# Mutational analysis of a nanobody designed against ribosomal protein bS20

The target was bS20, a protein of the small ribosomal subunit, from a Bacteroidota bacterium. The site lay across neighbouring helices that present both hydrophobic and polar side chains.

Target sequence: MAAPTKKKKKTARSKSALKRQRQIERRRARNLVWKAKLRQALRALRKETDPTKLPQLLRAAHSIIDRVARRNIIHRNKAARYKSRLAHWVAQRLANRSA

Starting nanobody (VHH) sequence: QVQLQESGGGLVQPGGSLRLSCIASGRTSDILLTGWFRQVPGKERTFVSGIIWSDGKTYYVNSVKGRFTISRDRAKNTVYLQMNSLKPEDTAVYYCAAFDTADARFYWGQGTQVTVSS

Backbone model:
């Protein structure tokens, strides 16, 4: 079980340590929000059946990928790989929708 | 800002060939995907072929596989569509499109007419 560790009280804990712990918690919460936005954008792209909407959804997904990379939520190499994989996926969907 | 200029369209007999060119200018360093779409009057634009700049992988709709070849020249910022064994059903306005990852937008050319008629 990965339950949150209860923080021990110490008489010598500095104001710096408490401030840093709060910054870490805020950063983690923000990262979770951005990761959820990324997953939602990827899901929307994969679910879309109308090929005229794929360019707009690709644009939205790439924008979120770039944002999460700039915030160091994912590594630059992973962001580039995601963008390339999505472009390949969109090109394949467009090719398969030919009449 | 990306600007696209198509050329190479024209009138050709069935079984003939044409080569389309798409020259990109402006800020082109972040273009990831360039491709060709075509449009018959009264219908939506449909995908024909595309190329991914990062690895050169190419994509084609089934109706043009074996007849059309997409290629690129990095030095000239140009993408080509070699169209062989042309059929009357290939008649359309052909548009170049490019997806730019820096501003997350598709850019489109003005189009070039291809007419295949006996």
């Amino acid at each position: 079980m990965a339950a949150p560790t209860k923080k021990k009280k110490k008489t010598a804990r500095s104001k710096s340590a408490l401030k840093r712990q709060r910054q870490i918690e805020r950063r983690r919460a923000r990262n979770l929000v951005w990761k959820a936005k990324l997953r939602q954008a990827l899901r929307a792209l994969r679910k879309e059946t109308d090929p005229t909407k794929l360019p707009q959804l690709l644009r939205a997904a790439h924008s979120i990928i770039d944002r999460v990379a700039r915030r160091n939520i994912i590594h630059r190499n992973k962001a580039a790989r995601y963008k390339s994989r999505l472009a390949h996926w969109v090109a394949q969907r467009l090719a398969n929708r030919s009449a | 800002q990306v600007q696209l200029q198509e050329s190479g369209g024209g009138l050709v007999q069935p079984g003939g060939s044409l080569r389309l060119s798409c020259i990109a200018s402006g800020r082109t360093s972040d273009i990831l995907l360039t491709g060709w779409f075509r449009q018959v009057p009264g219908k939506e634009r449909t995908f024909v072929s595309g190329i991914i700049w990062s690895d050169g992988k190419t994509y084609y709709v089934n109706s043009v596989k074996g007849r059309f070849t997409i290629s690129r020249d990095r030095a000239k910022n140009t993408v080509y569509l070699q169209m062989n064994s042309l059929k009357p059903e290939d008649t359309a306005v052909y548009y170049c499109a490019a997806f730019d990852t820096a501003d997350a937008r598709f850019y489109w050319g003005q189009g070039t007419q291809v007419t295949v008629s006996s």

All structures and effects on binding were computed rather than measured. Residues are numbered sequentially along each chain, not by an antibody scheme.

In the starting model, CDR2 faced target Ala87, His88, Ala91 and Gln92, while CDR3 lay against target Pro55, Leu58, Arg59 and His62. Each trial was made from, and compared with, the best design so far, termed the parent sequence. Mutations were carried forward only where stated.

## Trial 1: F99M

Binder Phe99, in CDR3, rested against target Leu58, Arg59 and His62. F99M left the nanobody a stronger predicted binder and was carried forward.

The pose shifted, and Met99 met target Pro55 and Val90. Hydrogen bonds from binder Tyr59 to target His88 and from the binder Ala104 backbone to target Arg59 were lost, and binder Phe106 left target Leu58. The flexible methionine may have fitted the nonpolar surface between the helices well enough to outweigh these losses.

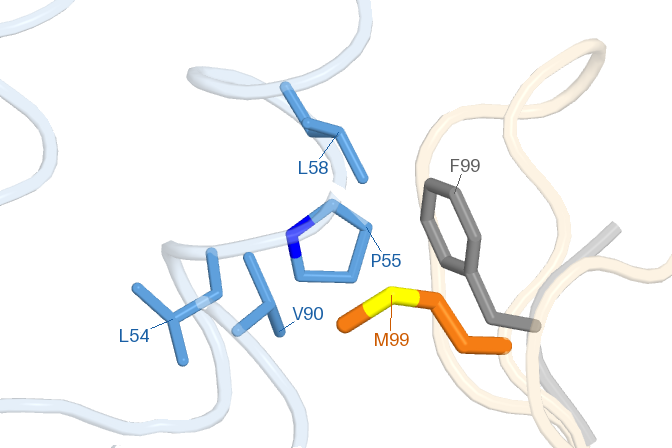
F99M near target Leu54, Pro55, Leu58 and Val90, with the old binder overlaid on the new pose (old side chain gray, new orange, target residues blue). Dashes in these pictures mark polar contacts in a single prediction; a bond that most other predictions lack is treated as absent in the text.

## Trial 2: D55G

Binder Asp55, in CDR2, formed a hydrogen bond with target His88. Under D55G, predicted binding was far worse.

The variant could not be placed reliably on the target. Glycine has no side chain to engage the histidine and may also have loosened the loop.

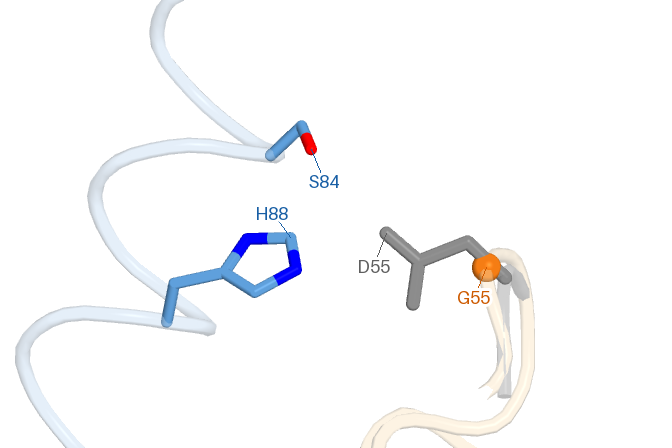
D55G overlaid on the parent pose, with target Ser84 and His88.

## Trial 3: D55R and F106I

Binder Asp55 was hydrogen-bonded to target His88, and binder Phe106, in CDR3, lay on target Thr52 and Pro55. With D55R and F106I, the nanobody was expected to bind far less avidly than the parent sequence.

No dependable pose emerged. A long, positive arginine would plausibly suit this basic target less than aspartate did, but the effects of the mutations could not be separated.

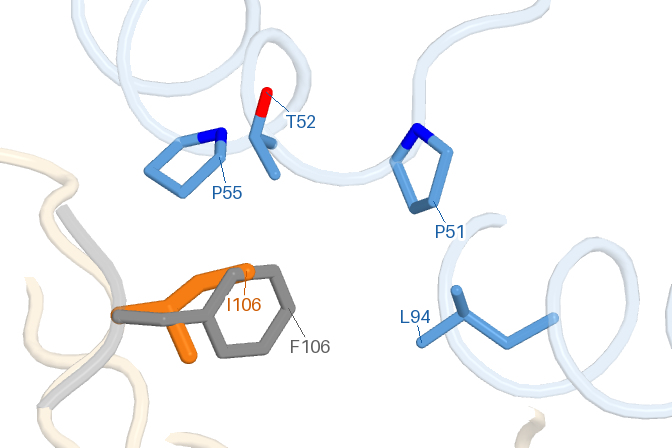
F106I overlaid on the parent pose, with target Pro51, Thr52, Pro55 and Leu94.

## Trial 4: R105K and F106L

In CDR3, Arg105 only grazed target Pro55, while Phe106 contacted target Thr52 and Pro55. R105K with F106L left the nanobody about as good a predicted binder.

Lys105 remained marginal, and Leu106 settled against target Pro51. Lysine preserved the charge, and leucine apparently supplied comparable hydrophobic contact nearby.

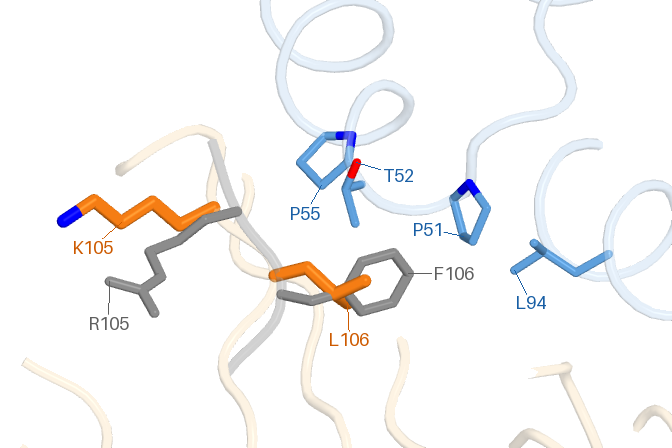
R105K and F106L with target Pro51, Thr52, Pro55 and Leu94.

## Trial 5: D103A

Binder Asp103, in CDR3, made only glancing contact with target Arg59. Under D103A, computed binding was better, and the mutation joined F99M in the parent sequence.

Ala103 was just as peripheral, so the contacts did not explain the gain. An effect on loop conformation or desolvation was possible.

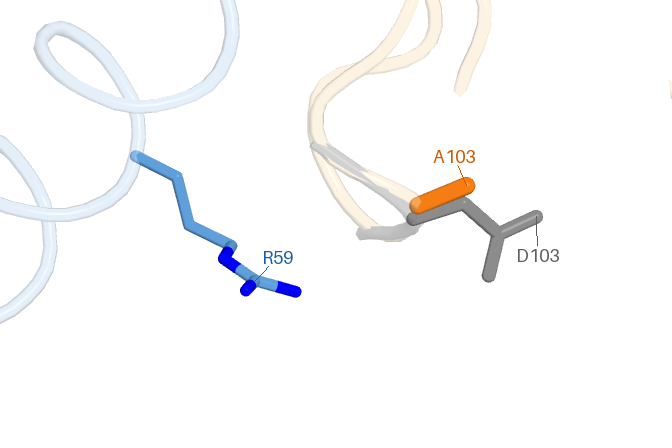
D103A beside target Arg59.

## Trial 6: A102P

The backbone of binder Ala102, in CDR3, was hydrogen-bonded to target Arg59. The nanobody with A102P was predicted to bind less avidly than the parent sequence.

Pro102 kept that bond. Binder Leu33 gained contact with target Ala91, but binder Phe106 lost target Thr52. Proline's restricted backbone may have strained the rest of CDR3.

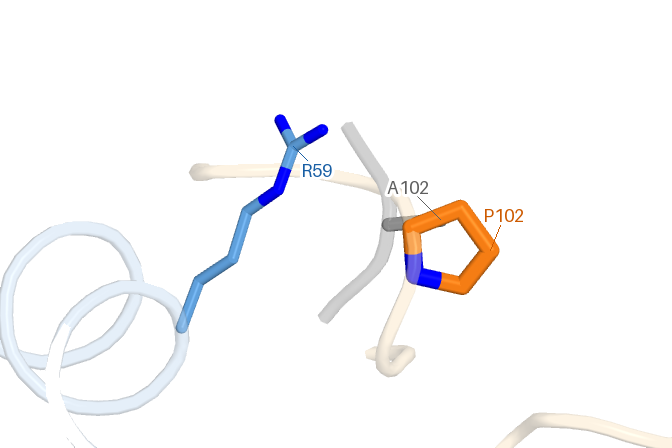
A102P beside target Arg59.

## Trial 7: I52N and F106M

Binder Ile52, in CDR2, lay against target His88, and binder Phe106 against target Thr52 and Pro55. I52N with F106M left the nanobody a much weaker predicted binder.

Asn52 merely brushed target Ala87, and Met106 retained only target Pro55. Binder Asp55 and Lys57 both disengaged from target His88, although binder Leu33 reached target Ala91. A polar residue at position 52 may have unsettled CDR2, but neither mutation was tested alone.

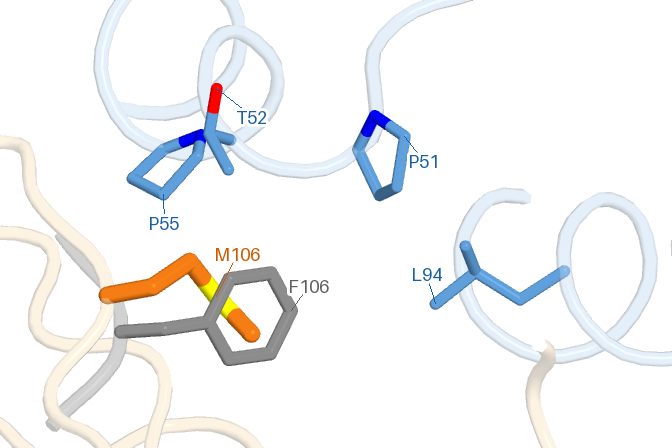
F106M with target Pro51, Thr52, Pro55 and Leu94.

## Trial 8: L33V and F106Y

Binder Leu33, in CDR1, lightly touched target Ala91 and Leu94, while binder Phe106 covered target Thr52 and Pro55. Under L33V and F106Y, modelled binding was far worse.

The pose was too uncertain to assign contacts. Either the shorter, branched valine or the added hydroxyl near a largely nonpolar patch could have been responsible.

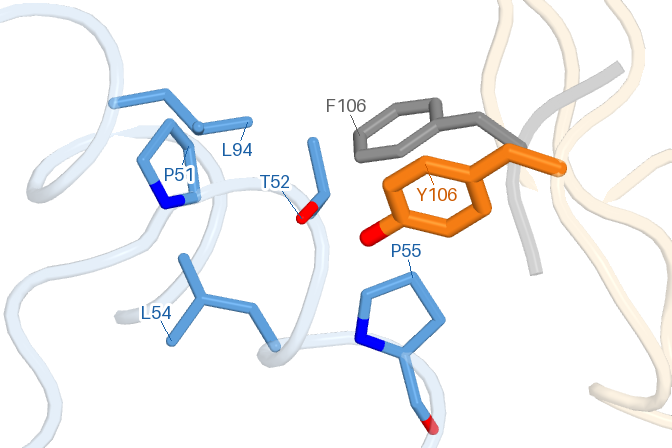
F106Y overlaid on the parent pose, with target Pro51, Thr52, Leu54, Pro55 and Leu94.

## Trial 9: A104L

Binder Ala104, in CDR3, sat against target Gln56 and Arg59. The nanobody with A104L was expected to bind less avidly than the parent sequence.

Leu104 reached target Leu58, Arg59 and His62 in a shifted pose. New contacts included a hydrogen bond from binder Ser54 to target Ser84, but binder Leu32, Met99 and Ala102 lost their interactions with target Ala87, Pro55 and Arg59, respectively. The larger side chain probably displaced the nanobody from a better arrangement.

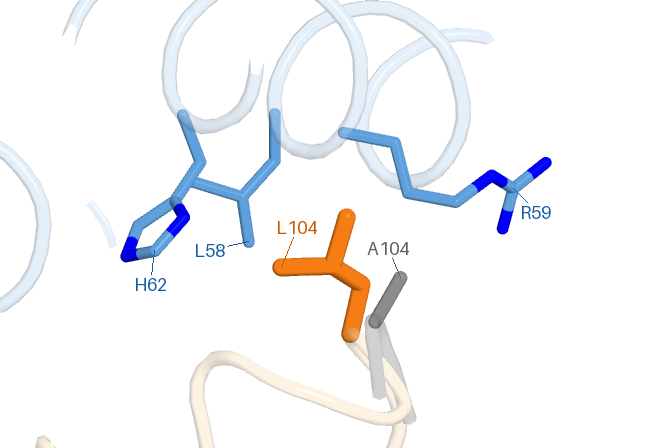
A104L with target Leu58, Arg59 and His62, the old binder overlaid on the new pose.

## Trial 10: A102W and F106G

Binder Ala102 made a backbone hydrogen bond to target Arg59, and binder Phe106 contacted target Thr52 and Pro55. A102W with F106G left a far weaker binder in the prediction.

The nanobody moved, with Trp102 skimming target Asp66 and Gly106 making no consistent contact. Binder Met99 also lost target Val90, and binder Ala104 lost target Gln56. Added bulk, the missing ring, or both may have disrupted CDR3.

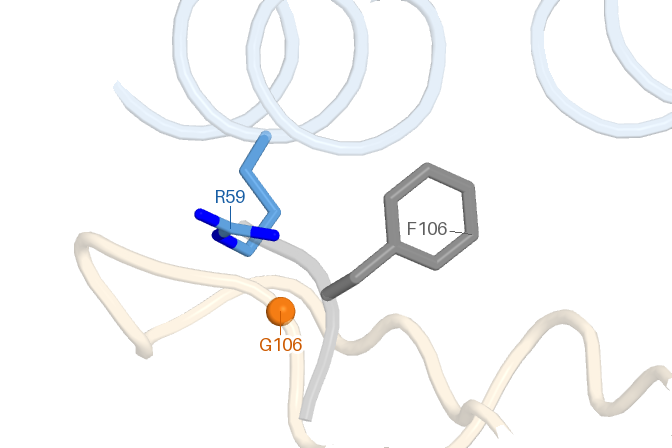
F106G with target Arg59, the old binder overlaid on the new pose.

## Trial 11: L33F

Binder Leu33 lay just within reach of target Ala91 and Leu94. Under L33F, predicted binding was worse.

Phe33 pressed more fully against both residues, so the contacts did not account for the decline. The rigid ring may have been awkward to accommodate.

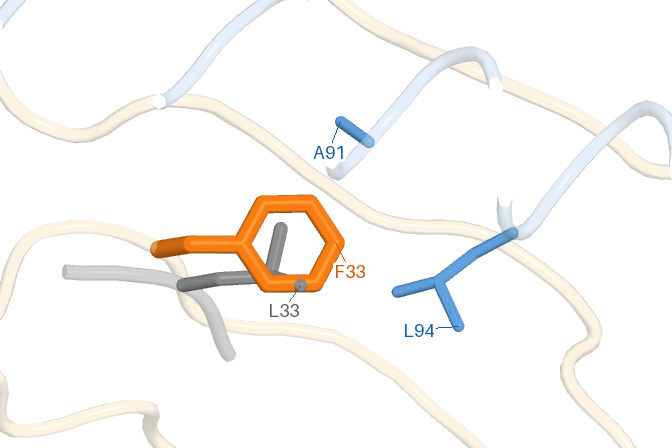
L33F with target Ala91 and Leu94.

## Trial 12: F106V

Binder Phe106 rested on target Thr52 and Pro55. The nanobody with F106V was predicted to bind less avidly than the parent sequence.

Val106 held only target Pro55, and binder Met99 exchanged target Val90 for Leu58. Valine was probably too short to reach target Pro51 or Thr52, as leucine and phenylalanine respectively had.

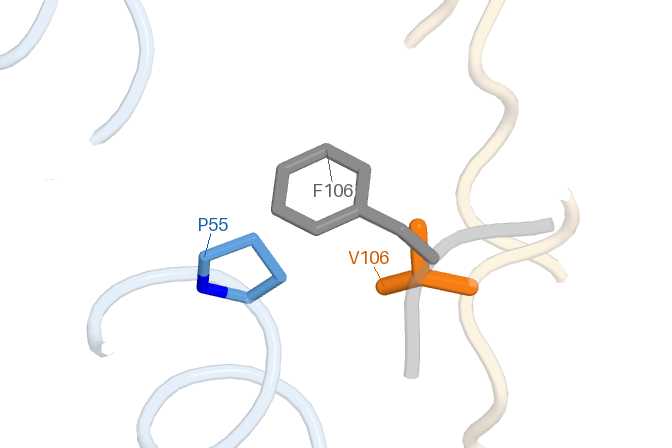
F106V with target Pro55, the old binder overlaid on the new pose.

## Trial 13: Y59F

Binder Tyr59, in CDR2, lay across target His88, Ala91 and Gln92. Y59F left the nanobody a roughly equal binder by computation.

Phe59 kept the same partners, although binder Met99 lost target Val90. The hydroxyl appeared dispensable, consistent with the loss of its hydrogen bond in trial 1.

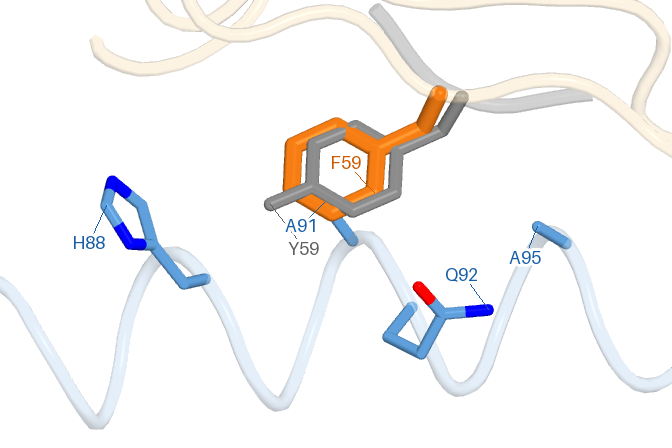
Y59F with target His88, Ala91, Gln92 and Ala95.

## Trial 14: L33D and Y59L

Binder Leu33 grazed target Ala91 and Leu94, and binder Tyr59 contacted target His88, Ala91 and Gln92. Under L33D and Y59L, computed binding was far worse.

No trustworthy pose was obtained. A charge beside nonpolar target residues and the removal of an aromatic ring were both plausible causes.

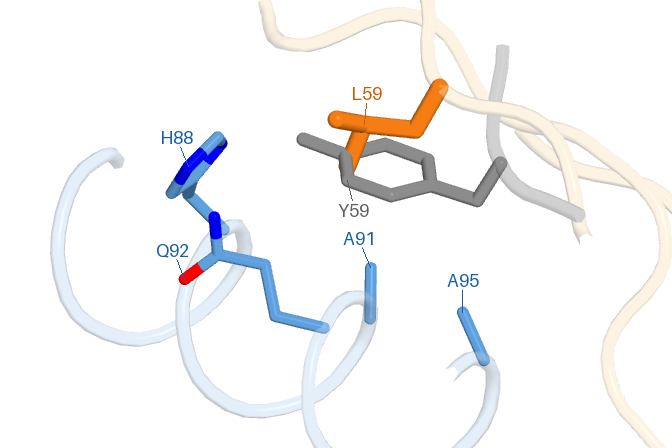
Y59L with target His88, Ala91, Gln92 and Ala95.

## Trial 15: Y59Q

Binder Tyr59 spanned target His88, Ala91 and Gln92. The nanobody with Y59Q was expected to bind less avidly than the parent sequence.

Gln59 contacted target Ala91, Gln92 and Ala95 but no longer His88, while binder Leu33 gained target Ala91. Since phenylalanine had been tolerated, an aromatic ring against the histidine seemed to be the useful feature.

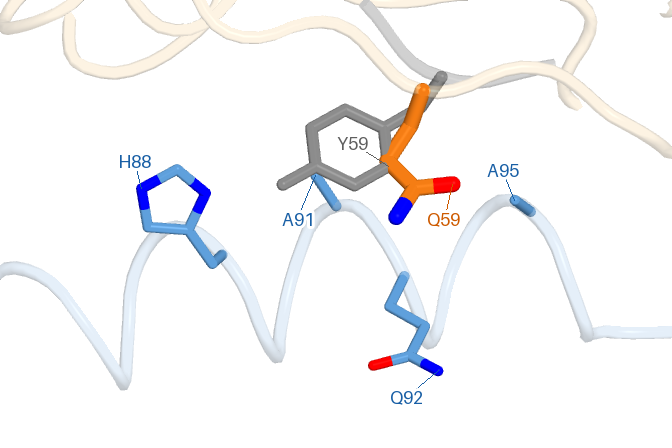
Y59Q with target His88, Ala91, Gln92 and Ala95.

## Trial 16: A104V

Binder Ala104 adjoined target Gln56 and Arg59. A104V left the nanobody a weaker predicted binder.

Val104 retained only target Arg59 as the pose shifted. Binder Leu32 moved from target Ala87 to Lys83, and binder Leu33 and Phe37 gained contacts. As with A104L, binder Met99 lost target Pro55 and binder Ala102 lost its bond to target Arg59, suggesting that the parent pose had little room beyond a methyl group.

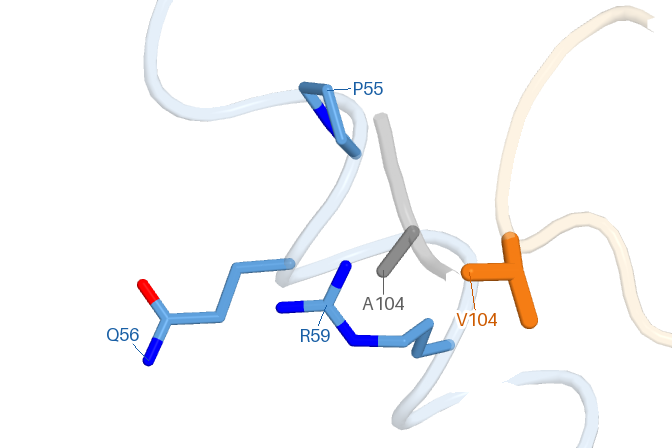
A104V with target Pro55, Gln56 and Arg59, the old binder overlaid on the new pose.

## Trial 17: L32M and T101V

Binder Leu32, in CDR1, contacted target Ala87, while binder Thr101, in CDR3, scarcely reached target Leu58 and Arg59. Under L32M and T101V, predicted binding was better, and both entered the parent sequence.

Met32 bridged target Leu58 and Ala87, and Val101 nestled against target Leu58, Arg59 and His62. Methionine's reach and the exchange of a hydroxyl for a methyl group may have improved burial of target Leu58, although neither mutation could be credited alone.

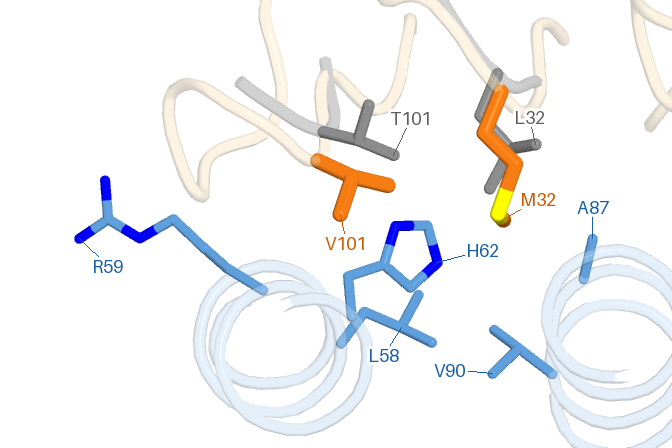
L32M and T101V with target Leu58, Arg59, His62, Ala87 and Val90.

## Trial 18: F106L

Binder Phe106 still lay on target Thr52 and Pro55. The nanobody with F106L was predicted to bind about as avidly as the parent sequence, which was retained.

Leu106 contacted target Pro51 and Thr52, and binder Leu33 gained target Ala91. As in trial 4, leucine seemed large enough to stand in for the ring.

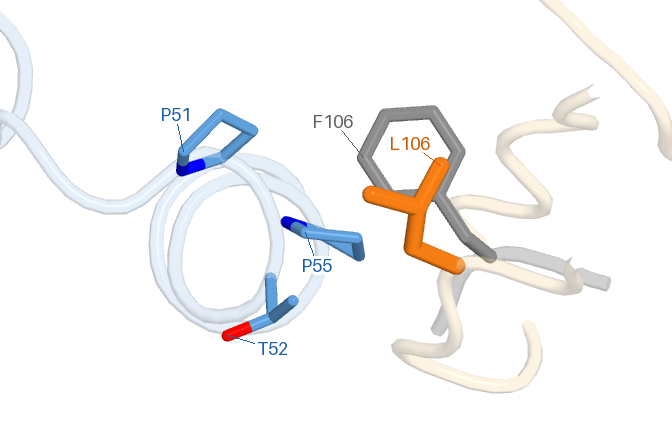
F106L with target Pro51, Thr52 and Pro55.

## Final design and preferences of the target

The best design, from trial 17, carried L32M, F99M, T101V and D103A. Its predicted binding was far better than that of the starting nanobody, with moderate confidence in the modelled interface.

Final sequence: QVQLQESGGGLVQPGGSLRLSCIASGRTSDIMLTGWFRQVPGKERTFVSGIIWSDGKTYYVNSVKGRFTISRDRAKNTVYLQMNSLKPEDTAVYYCAAMDVAAARFYWGQGTQVTVSS

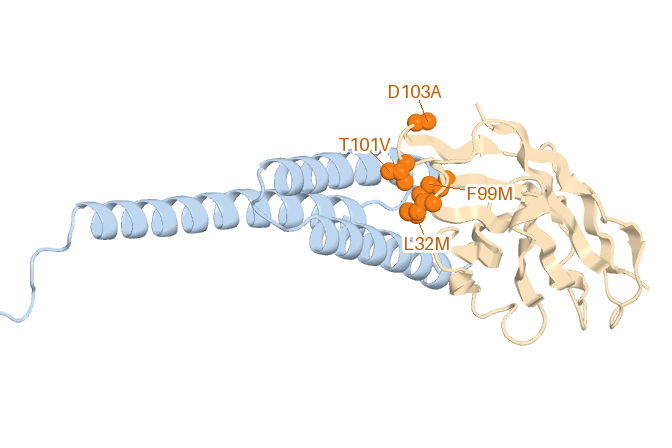
The final complex, with the target pale blue, the binder pale orange and side chains that differ from the start as orange spheres.

The predictions favored hydrophobic coverage of both helices. Methionine was preferred to phenylalanine at binder position 99, where it met target Pro55, and binder Met32 and Val101 were favored as a pair around target Leu58. Binder position 106 accepted phenylalanine or leucine, while framework Phe37 contacted target Pro51 and framework Phe47 covered target Leu94 and Ala95.

Around target His88, the favored binder combined a hydrogen bond from Asp55, an aromatic ring at position 59 and packing by Ile52 and Lys57. Near target Arg59, alanine was favored at binder positions 102 to 104, with the Ala102 backbone supplying a hydrogen bond.

In the binder, the predictions argued against glycine at 55, glutamine at 59, phenylalanine at 33, proline at 102, larger side chains at 104 and valine at 106. The other unfavorable mutations occurred only in pairs and could not be judged individually. Added contact did not ensure better predicted binding, particularly when extra bulk moved the nanobody out of its pose.